The target was a bacterial DUF503 domain-containing protein.

Target sequence: MIVAMACITLHLPENRSLKGKRSVLKSLIEKIRHRYNAAIAEVDDHDLWQQAKLGLALVSNDSQLLDAMITKIIRYIEDQHVAQVVDSQVELWHW

Starting nanobody (VHH), numbered sequentially along the chain: EVQLLESGGGEVQPGGSLRLSCAASGFDFRSLVMSWYRQAPGKQREWVSTIFPLSVTKYAESVKGRFTISRDNAKNTLYLQMSSLRAEDTAVYYCAKAKHDVLSGVDNEDSYDYWGQGTLVTVKP

Modelled complex:
């Protein structure tokens, strides 16, 4: 069993309020959950208008699949053109 | 413009070690699958190893346990640490960049759209 854990740091250059950030993130998180069946939430930087940290977890028996899924999620976020991924920290744990 | 520049090849004795480097530019290195291929004289180019964007690795059976692929995303550099080298490892080694949409089928040459010019590794008989 392999668990992938990621912390993805986002920059939202056009966002001007916490309410606007919350709306963008809520929509993005719901789309990612639906599309990828991923455990995902905002986990830090809640008080910043233009920055967010998303926590992400996935489970599989295939490490290549986990890499591909997280890579697709990061690309999906960038393709929505509402946020830039400025950092990603990923660990795979073999349980 | 995409550029891939291999280095670190040379002559070694059997059982020896070499570290190959591939300096990459002109694309978002950290988001792409990268591979090493090799071609011995008179043979088809063969897949050696792949590293995925989040550093998951895959190896050809003939090199497992002897070769280690790695990447340094801060330096846009791909590495191949080769150890326990054998005469059959003699080849020109190529760095290859996968097409943007490729996250599987990585041992197929058609998955790659840019190749370096290669670096020669010679393991004496």
């Amino acid at each position: 069993m392999i668990v992938a854990m990621a912390c993805i740091t986002l920059h939202l250059p056009e966002n001007r309020s916490l309410k606007g950030k919350r709306s963008v993130l809520k929509s993005l998180i719901e789309k990612i959950r639906h599309r990828y069946n991923a455990a995902i939430a905002e986990v830090d930087d809640h008080d910043l208008w233009q920055q967010a940290k998303l926590g992400l977890a996935l489970v599989s028996n295939d490490s290549q699949l986990l890499d591909a899924m997280i890579t697709k999620i990061i690309r999906y976020i960038e393709d929505q053109h509402v946020a830039q991924v400025v950092d990603s920290q990923v660990e795979l744990w073999h349980w | 413009e995409v550029q891939l520049l291999e280095s670190g090849g040379g002559e070694v004795q059997p059982g020896g070690s070499l570290r190959l480097s591939c300096a990459a530019s002109g694309f978002d290195f950290r988001s792409l699958v990268m591979s090493w291929y090799r071609q011995a004289p008179g043979k088809q180019r063969e897949w050696v190893s792949t590293i995925f964007p989040l550093s998951v690795t895959k190896y050809a059976e003939s090199v497992k346990g002897r070769f280690t692929i790695s990447r340094d995303n801060a330096k846009n550099t791909l590495y191949l640490q080769m150890s326990s080298l054998r005469a059959e490892d003699t080849a020109v080694y190529y760095c290859a960049k996968a097409k943007h949409d490729v996250l599987s089928g990585v041992d197929n040459e058609d998955s790659y759209d840019y190749w370096g010019q290669g670096t020669l590794v010679t393991v004496k008989p």

All structures and effects on binding were computed predictions, and none was measured.

Round 1 made the swap L103F in the binder's CDR3, and predicted affinity improved over the starting design. The starting nanobody could not be placed reliably on the target, whereas the variant settled with F103 against target residues A68, T71, K72 and R75. A broad aromatic ring probably suited this helical patch, covering the small alanine and the nonpolar parts of its neighbours. The variant became the template, the best design so far and the basis for the next swap.

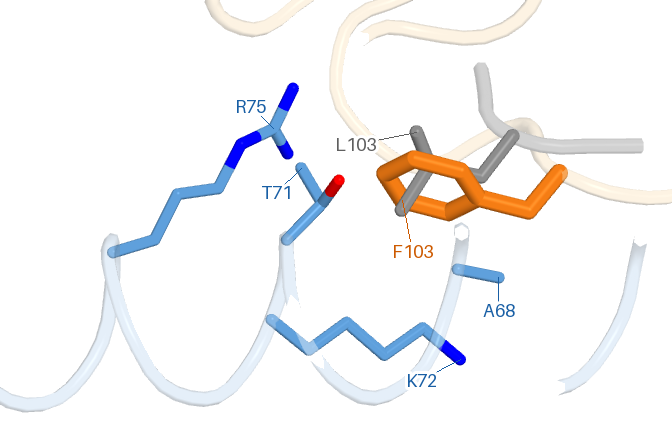
L103F beside target A68, T71, K72 and R75, with the old side chain in gray, the new one in orange and target residues in blue. Throughout, dashed lines are the polar contacts of just the one model drawn; the discussion ignores those that don't recur across predictions.

Round 2 introduced L54K in CDR2, after which predicted affinity stood far below that of the template. L54 had rested against target D67, I70 and V90 and made a backbone hydrogen bond to D67. With lysine, no dependable binding mode emerged. The cost of burying a charge beside I70 and V90 likely outweighed any attraction to D67.

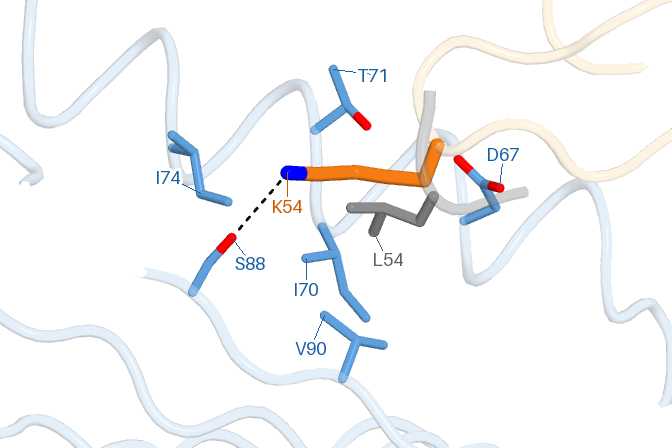
L54K with target D67, I70, T71, I74, S88 and V90.

In round 3, D101K in CDR3 made the nanobody a far poorer predicted binder than the template. D101 had only grazed target R75, yet the variant could not be positioned with confidence. So slight a contact did not explain the loss, although reversing the charge near an arginine may have introduced repulsion.

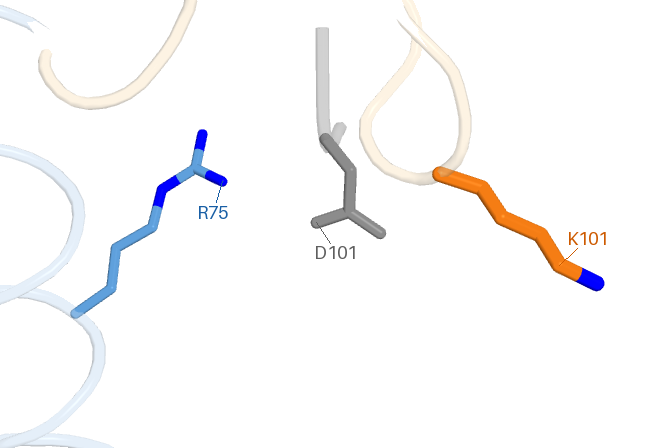
D101K laid onto the template's pose, near target R75.

Round 4 tested S55R in CDR2, and the template's computed affinity was retained. Serine and arginine both hydrogen-bonded to target D67 through the backbone, an interaction that needs no particular side chain. The arginine added no salt bridge, and binder H100 lost a hydrogen bond to target R75. The template kept S55.

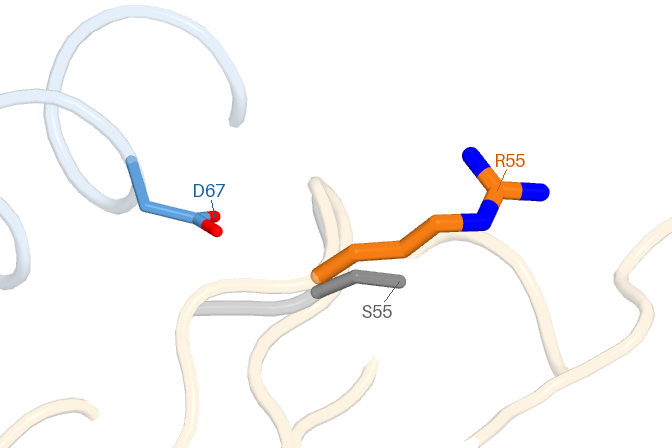
S55R with target D67.

After S31W in CDR1, the swap of round 5, expected affinity stood about level with the template's. Tryptophan preserved the serine's backbone hydrogen bond to target R75 and added packing against T71, I74 and R75. Binder F103, however, no longer lay against R75, so gain and loss may have cancelled. The swap was not carried forward.

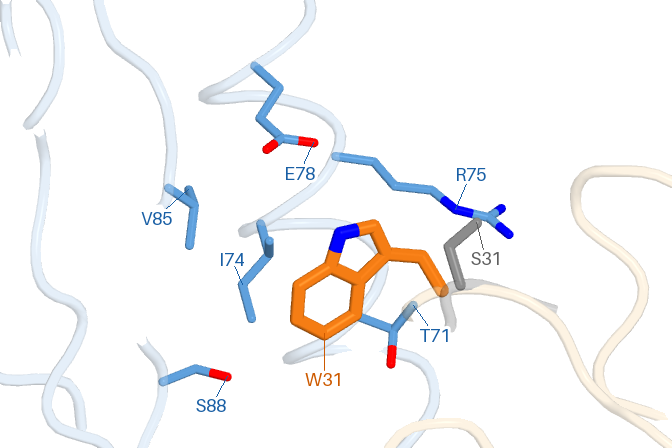
S31W with target T71, I74, R75 and E78.

Relative to the template, L54F in round 6 made the nanobody a better predicted binder. This CDR2 residue kept its backbone hydrogen bond to target D67 and its packing against D67, I70 and V90, and now also reached T71 and I74. The larger ring appeared to fill more of the mostly hydrophobic surface where the target's helix lay beside the strand bearing V90. F54 joined the template.

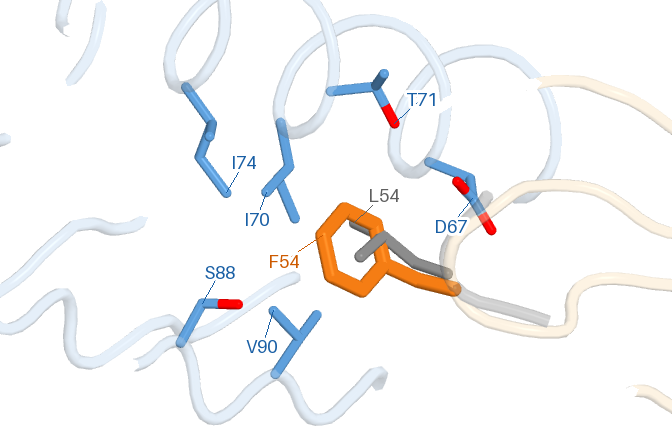
L54F with target D67, I70, T71, I74, S88 and V90.

Round 7 returned to CDR1 with S31L, and modelled affinity improved over the template. Leucine retained the backbone hydrogen bond to target R75 and added contact with T71 and I74, both also touched by binder F54. Elsewhere, target Q64 gained hydrogen bonds with binder K58 and the F103 backbone. Leucine may have extended the hydrophobic patch more neatly than the bulkier tryptophan, though the two were tested on different templates. L31 was adopted.

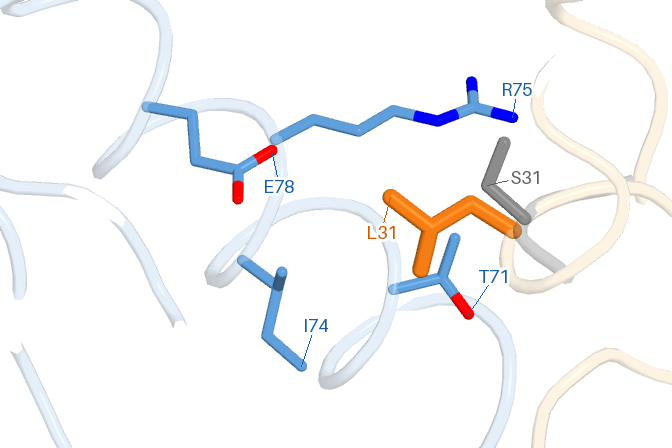
S31L with target T71, I74, R75 and E78.

Round 8 made the CDR1 swap R30P, which left predicted affinity far below the template's. R30 had formed a salt bridge with target E78, and the proline variant had no reliable placement. Proline both removed the positive charge and restricted the backbone, so either effect could have been responsible.

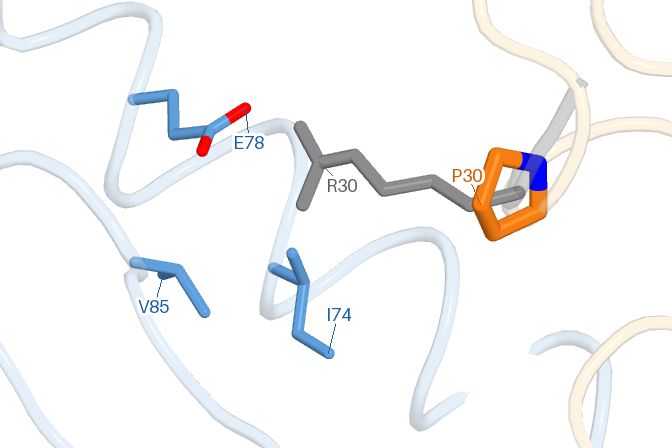
R30P laid onto the template's pose, near target I74, E78 and V85.

In round 9, F54V in CDR2 gave a poorer predicted binder than the template. Valine held the backbone hydrogen bond to target D67 and still met D67, I70 and V90, but fell short of T71 and I74. Leucine had missed the same residues, which suggested that reach mattered here as well as hydrophobicity.

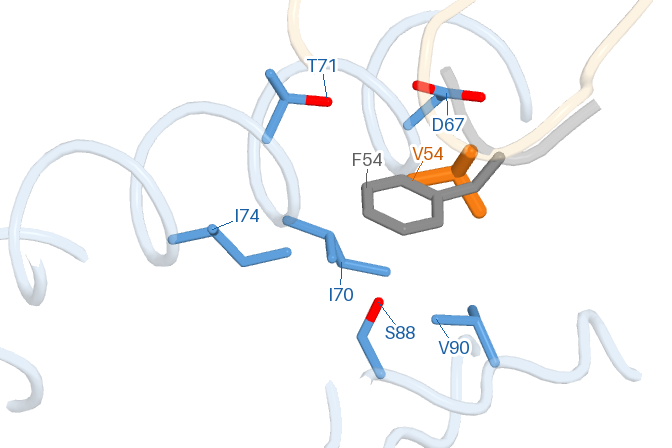
F54V with target D67, I70, T71, I74, S88 and V90.

Round 10 placed S104Y in CDR3, and computed affinity was essentially retained. Serine had only brushed target Q64, whereas tyrosine packed against it, as binder K58 now did too. Extra contact with this flexible polar residue apparently offered little, and the template was unchanged.

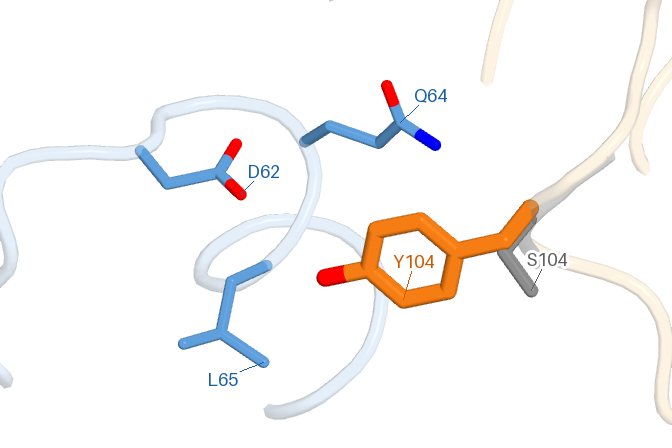
S104Y with target D62, Q64 and L65.

After P53I in CDR2, tested in round 11, expected affinity stood far below that of the template. Isoleucine lay against target T71 as proline had, and added a backbone hydrogen bond to D67. However, binder S55 and V56 both lost their own backbone bonds to that aspartate. The proline probably held the loop in a shape that presented those backbone groups to D67 together.

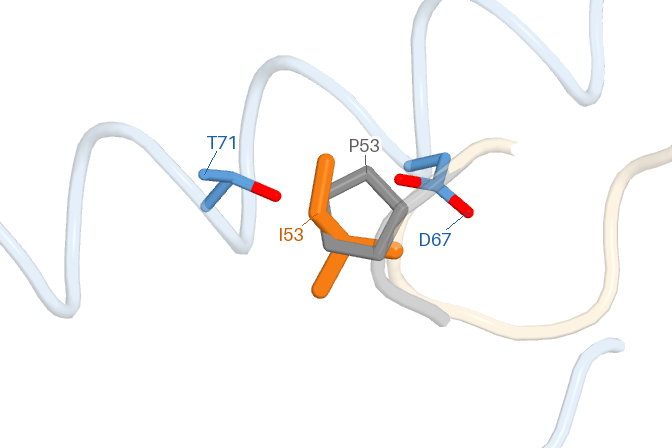
P53I with target D67 and T71.

Relative to the template, the CDR2 swap F54N in round 12 made the nanobody a far poorer predicted binder. Phenylalanine had spanned target D67, I70, T71, I74 and V90, while asparagine yielded no trustworthy complex. As with lysine, a polar side chain seemed ill suited to this surface, where it would shed water with few partners to compensate.

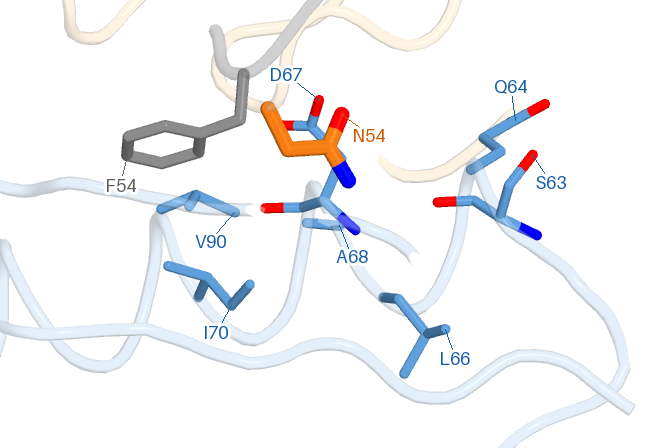
F54N laid onto the template's pose, with target residues including D67, I70 and V90.

Round 13 tested F52M in CDR2, and predicted affinity improved over the template. Methionine maintained the phenylalanine's packing against target Q64 and D67 and extended it to A68. Its flexible, unbranched side chain may have followed the helix surface more closely than a rigid ring could. M52 entered the template.

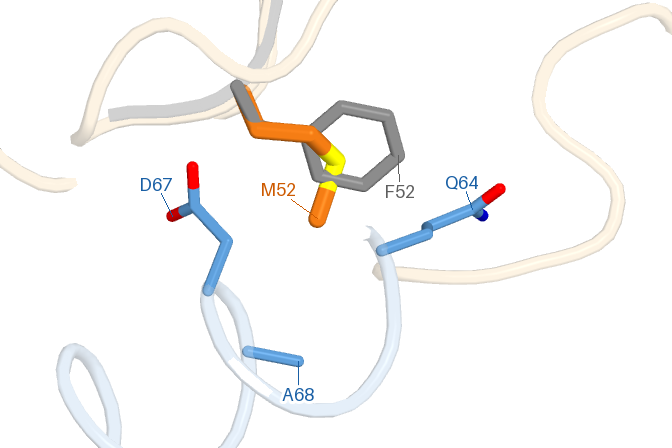
F52M with target Q64, D67 and A68.

Round 14 changed the same position with M52R, after which modelled affinity stood far below the template's. Arginine still lay along target Q64 and D67 and added a hydrogen bond to Q64, but gave up A68. Binder K58 and the F103 backbone also lost their hydrogen bonds to Q64. The large charged group thus appeared to displace existing interactions worth more than its own.

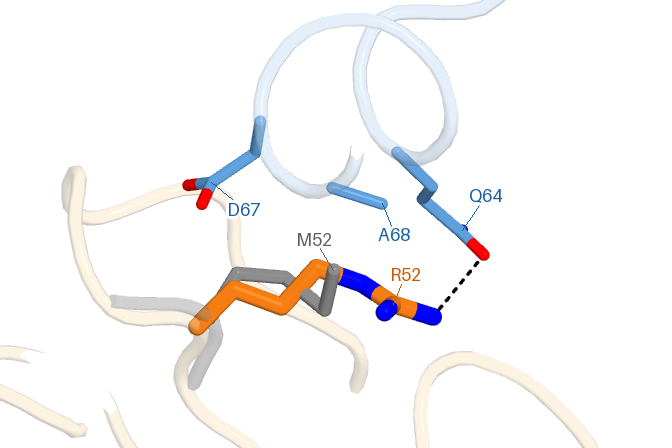
M52R with target Q64, D67 and A68.

In round 15, F103N in CDR3 produced a poorer predicted binder than the template. Asparagine kept the backbone hydrogen bond to target Q64 and contact with A68, but not the ring's packing against T71 and K72. Binder P53 also lost contact with target T71, and binder H100 its backbone bond to R75, although binder L31 gained packing on that arginine. The ring probably helped to seat neighbouring residues as well as covering the helix.

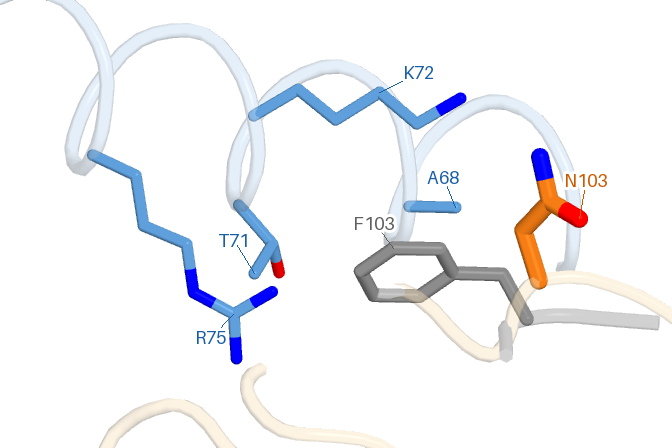
F103N with target A68, T71, K72 and R75.

Round 16 introduced S104Q in CDR3, and the template's expected affinity was retained. Glutamine, like serine, made only marginal contact with target Q64. Together with the tyrosine result, this suggested that position 104 contributed little. S104 stayed.

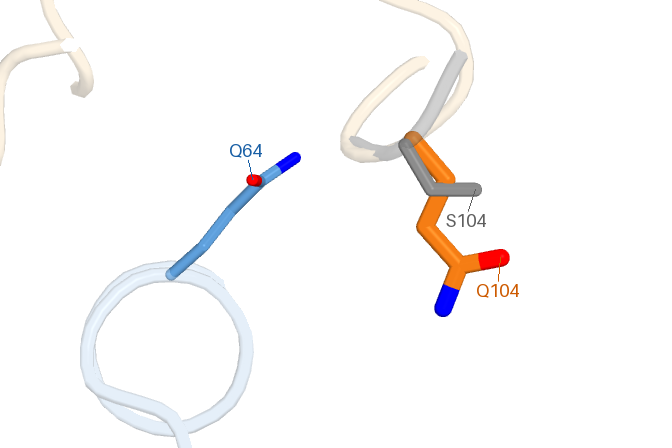
S104Q with target Q64.

After F103D in CDR3, the swap of round 17, predicted affinity stood below that of the template. Aspartate preserved the backbone hydrogen bond to target Q64 and formed a salt bridge with K72, but the packing against A68, T71 and K72 disappeared. The charge pair apparently did not repay the lost nonpolar contact, and F103 was kept.

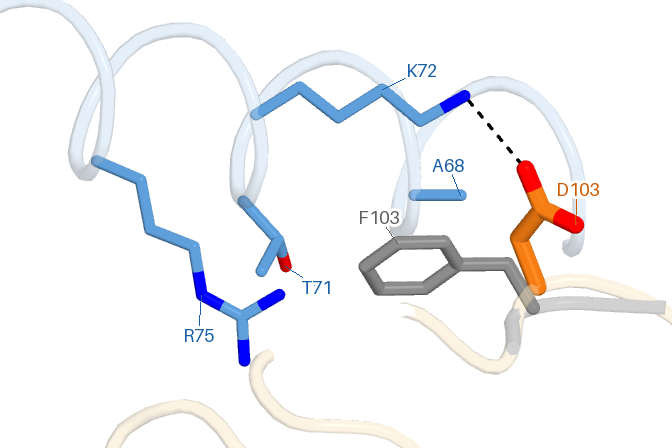
F103D with target A68, T71, K72 and R75.

The best design overall was the template established in round 13, carrying S31L, F52M, L54F and L103F. It had a confidently modelled interface and was predicted to bind far better than the starting nanobody.

Final sequence: EVQLLESGGGEVQPGGSLRLSCAASGFDFRLLVMSWYRQAPGKQREWVSTIMPFSVTKYAESVKGRFTISRDNAKNTLYLQMSSLRAEDTAVYYCAKAKHDVFSGVDNEDSYDYWGQGTLVTVKP

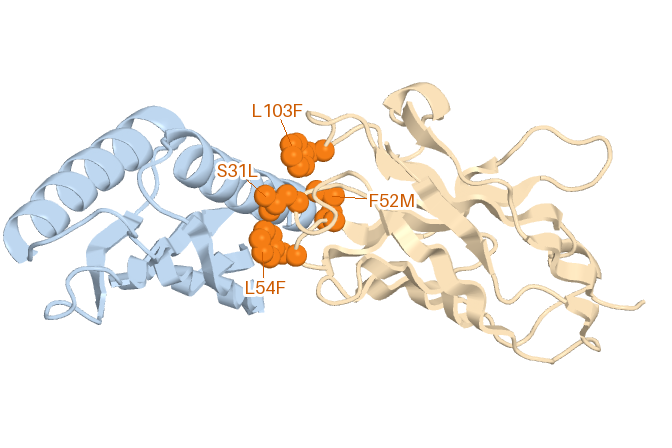
The whole final complex, with the target in pale blue, the binder in pale orange and side chains that differ from the start as orange spheres.

The predictions favored a binder that covered the target's helical face from Q64 to R75 with nonpolar side chains sized to each site. Phenylalanine did best at binder position 54, reaching from target T71 and I74 across to I70 and V90, and at position 103, over target A68, T71 and K72. Leucine was preferred at binder position 31, against target T71 and I74, and flexible methionine at position 52, along target Q64, D67 and A68.

Polar contacts surrounded this packing in the favored design. The backbone of binder residues 54 to 56 bonded to target D67, probably supported by P53. Binder K58 and the F103 backbone engaged target Q64, binder H100 and the L31 backbone engaged target R75, and binder R30 paired with target E78.

The predictions disfavored polar or charged side chains at binder positions 54 and 103, smaller hydrophobic ones at either site, arginine at 52, lysine at 101, proline at 30 and isoleucine in place of P53. The swaps tried at positions 55 and 104 were tolerated but brought no predicted gain. A new hydrogen bond or salt bridge was not favored when it came at the cost of established packing or backbone bonds.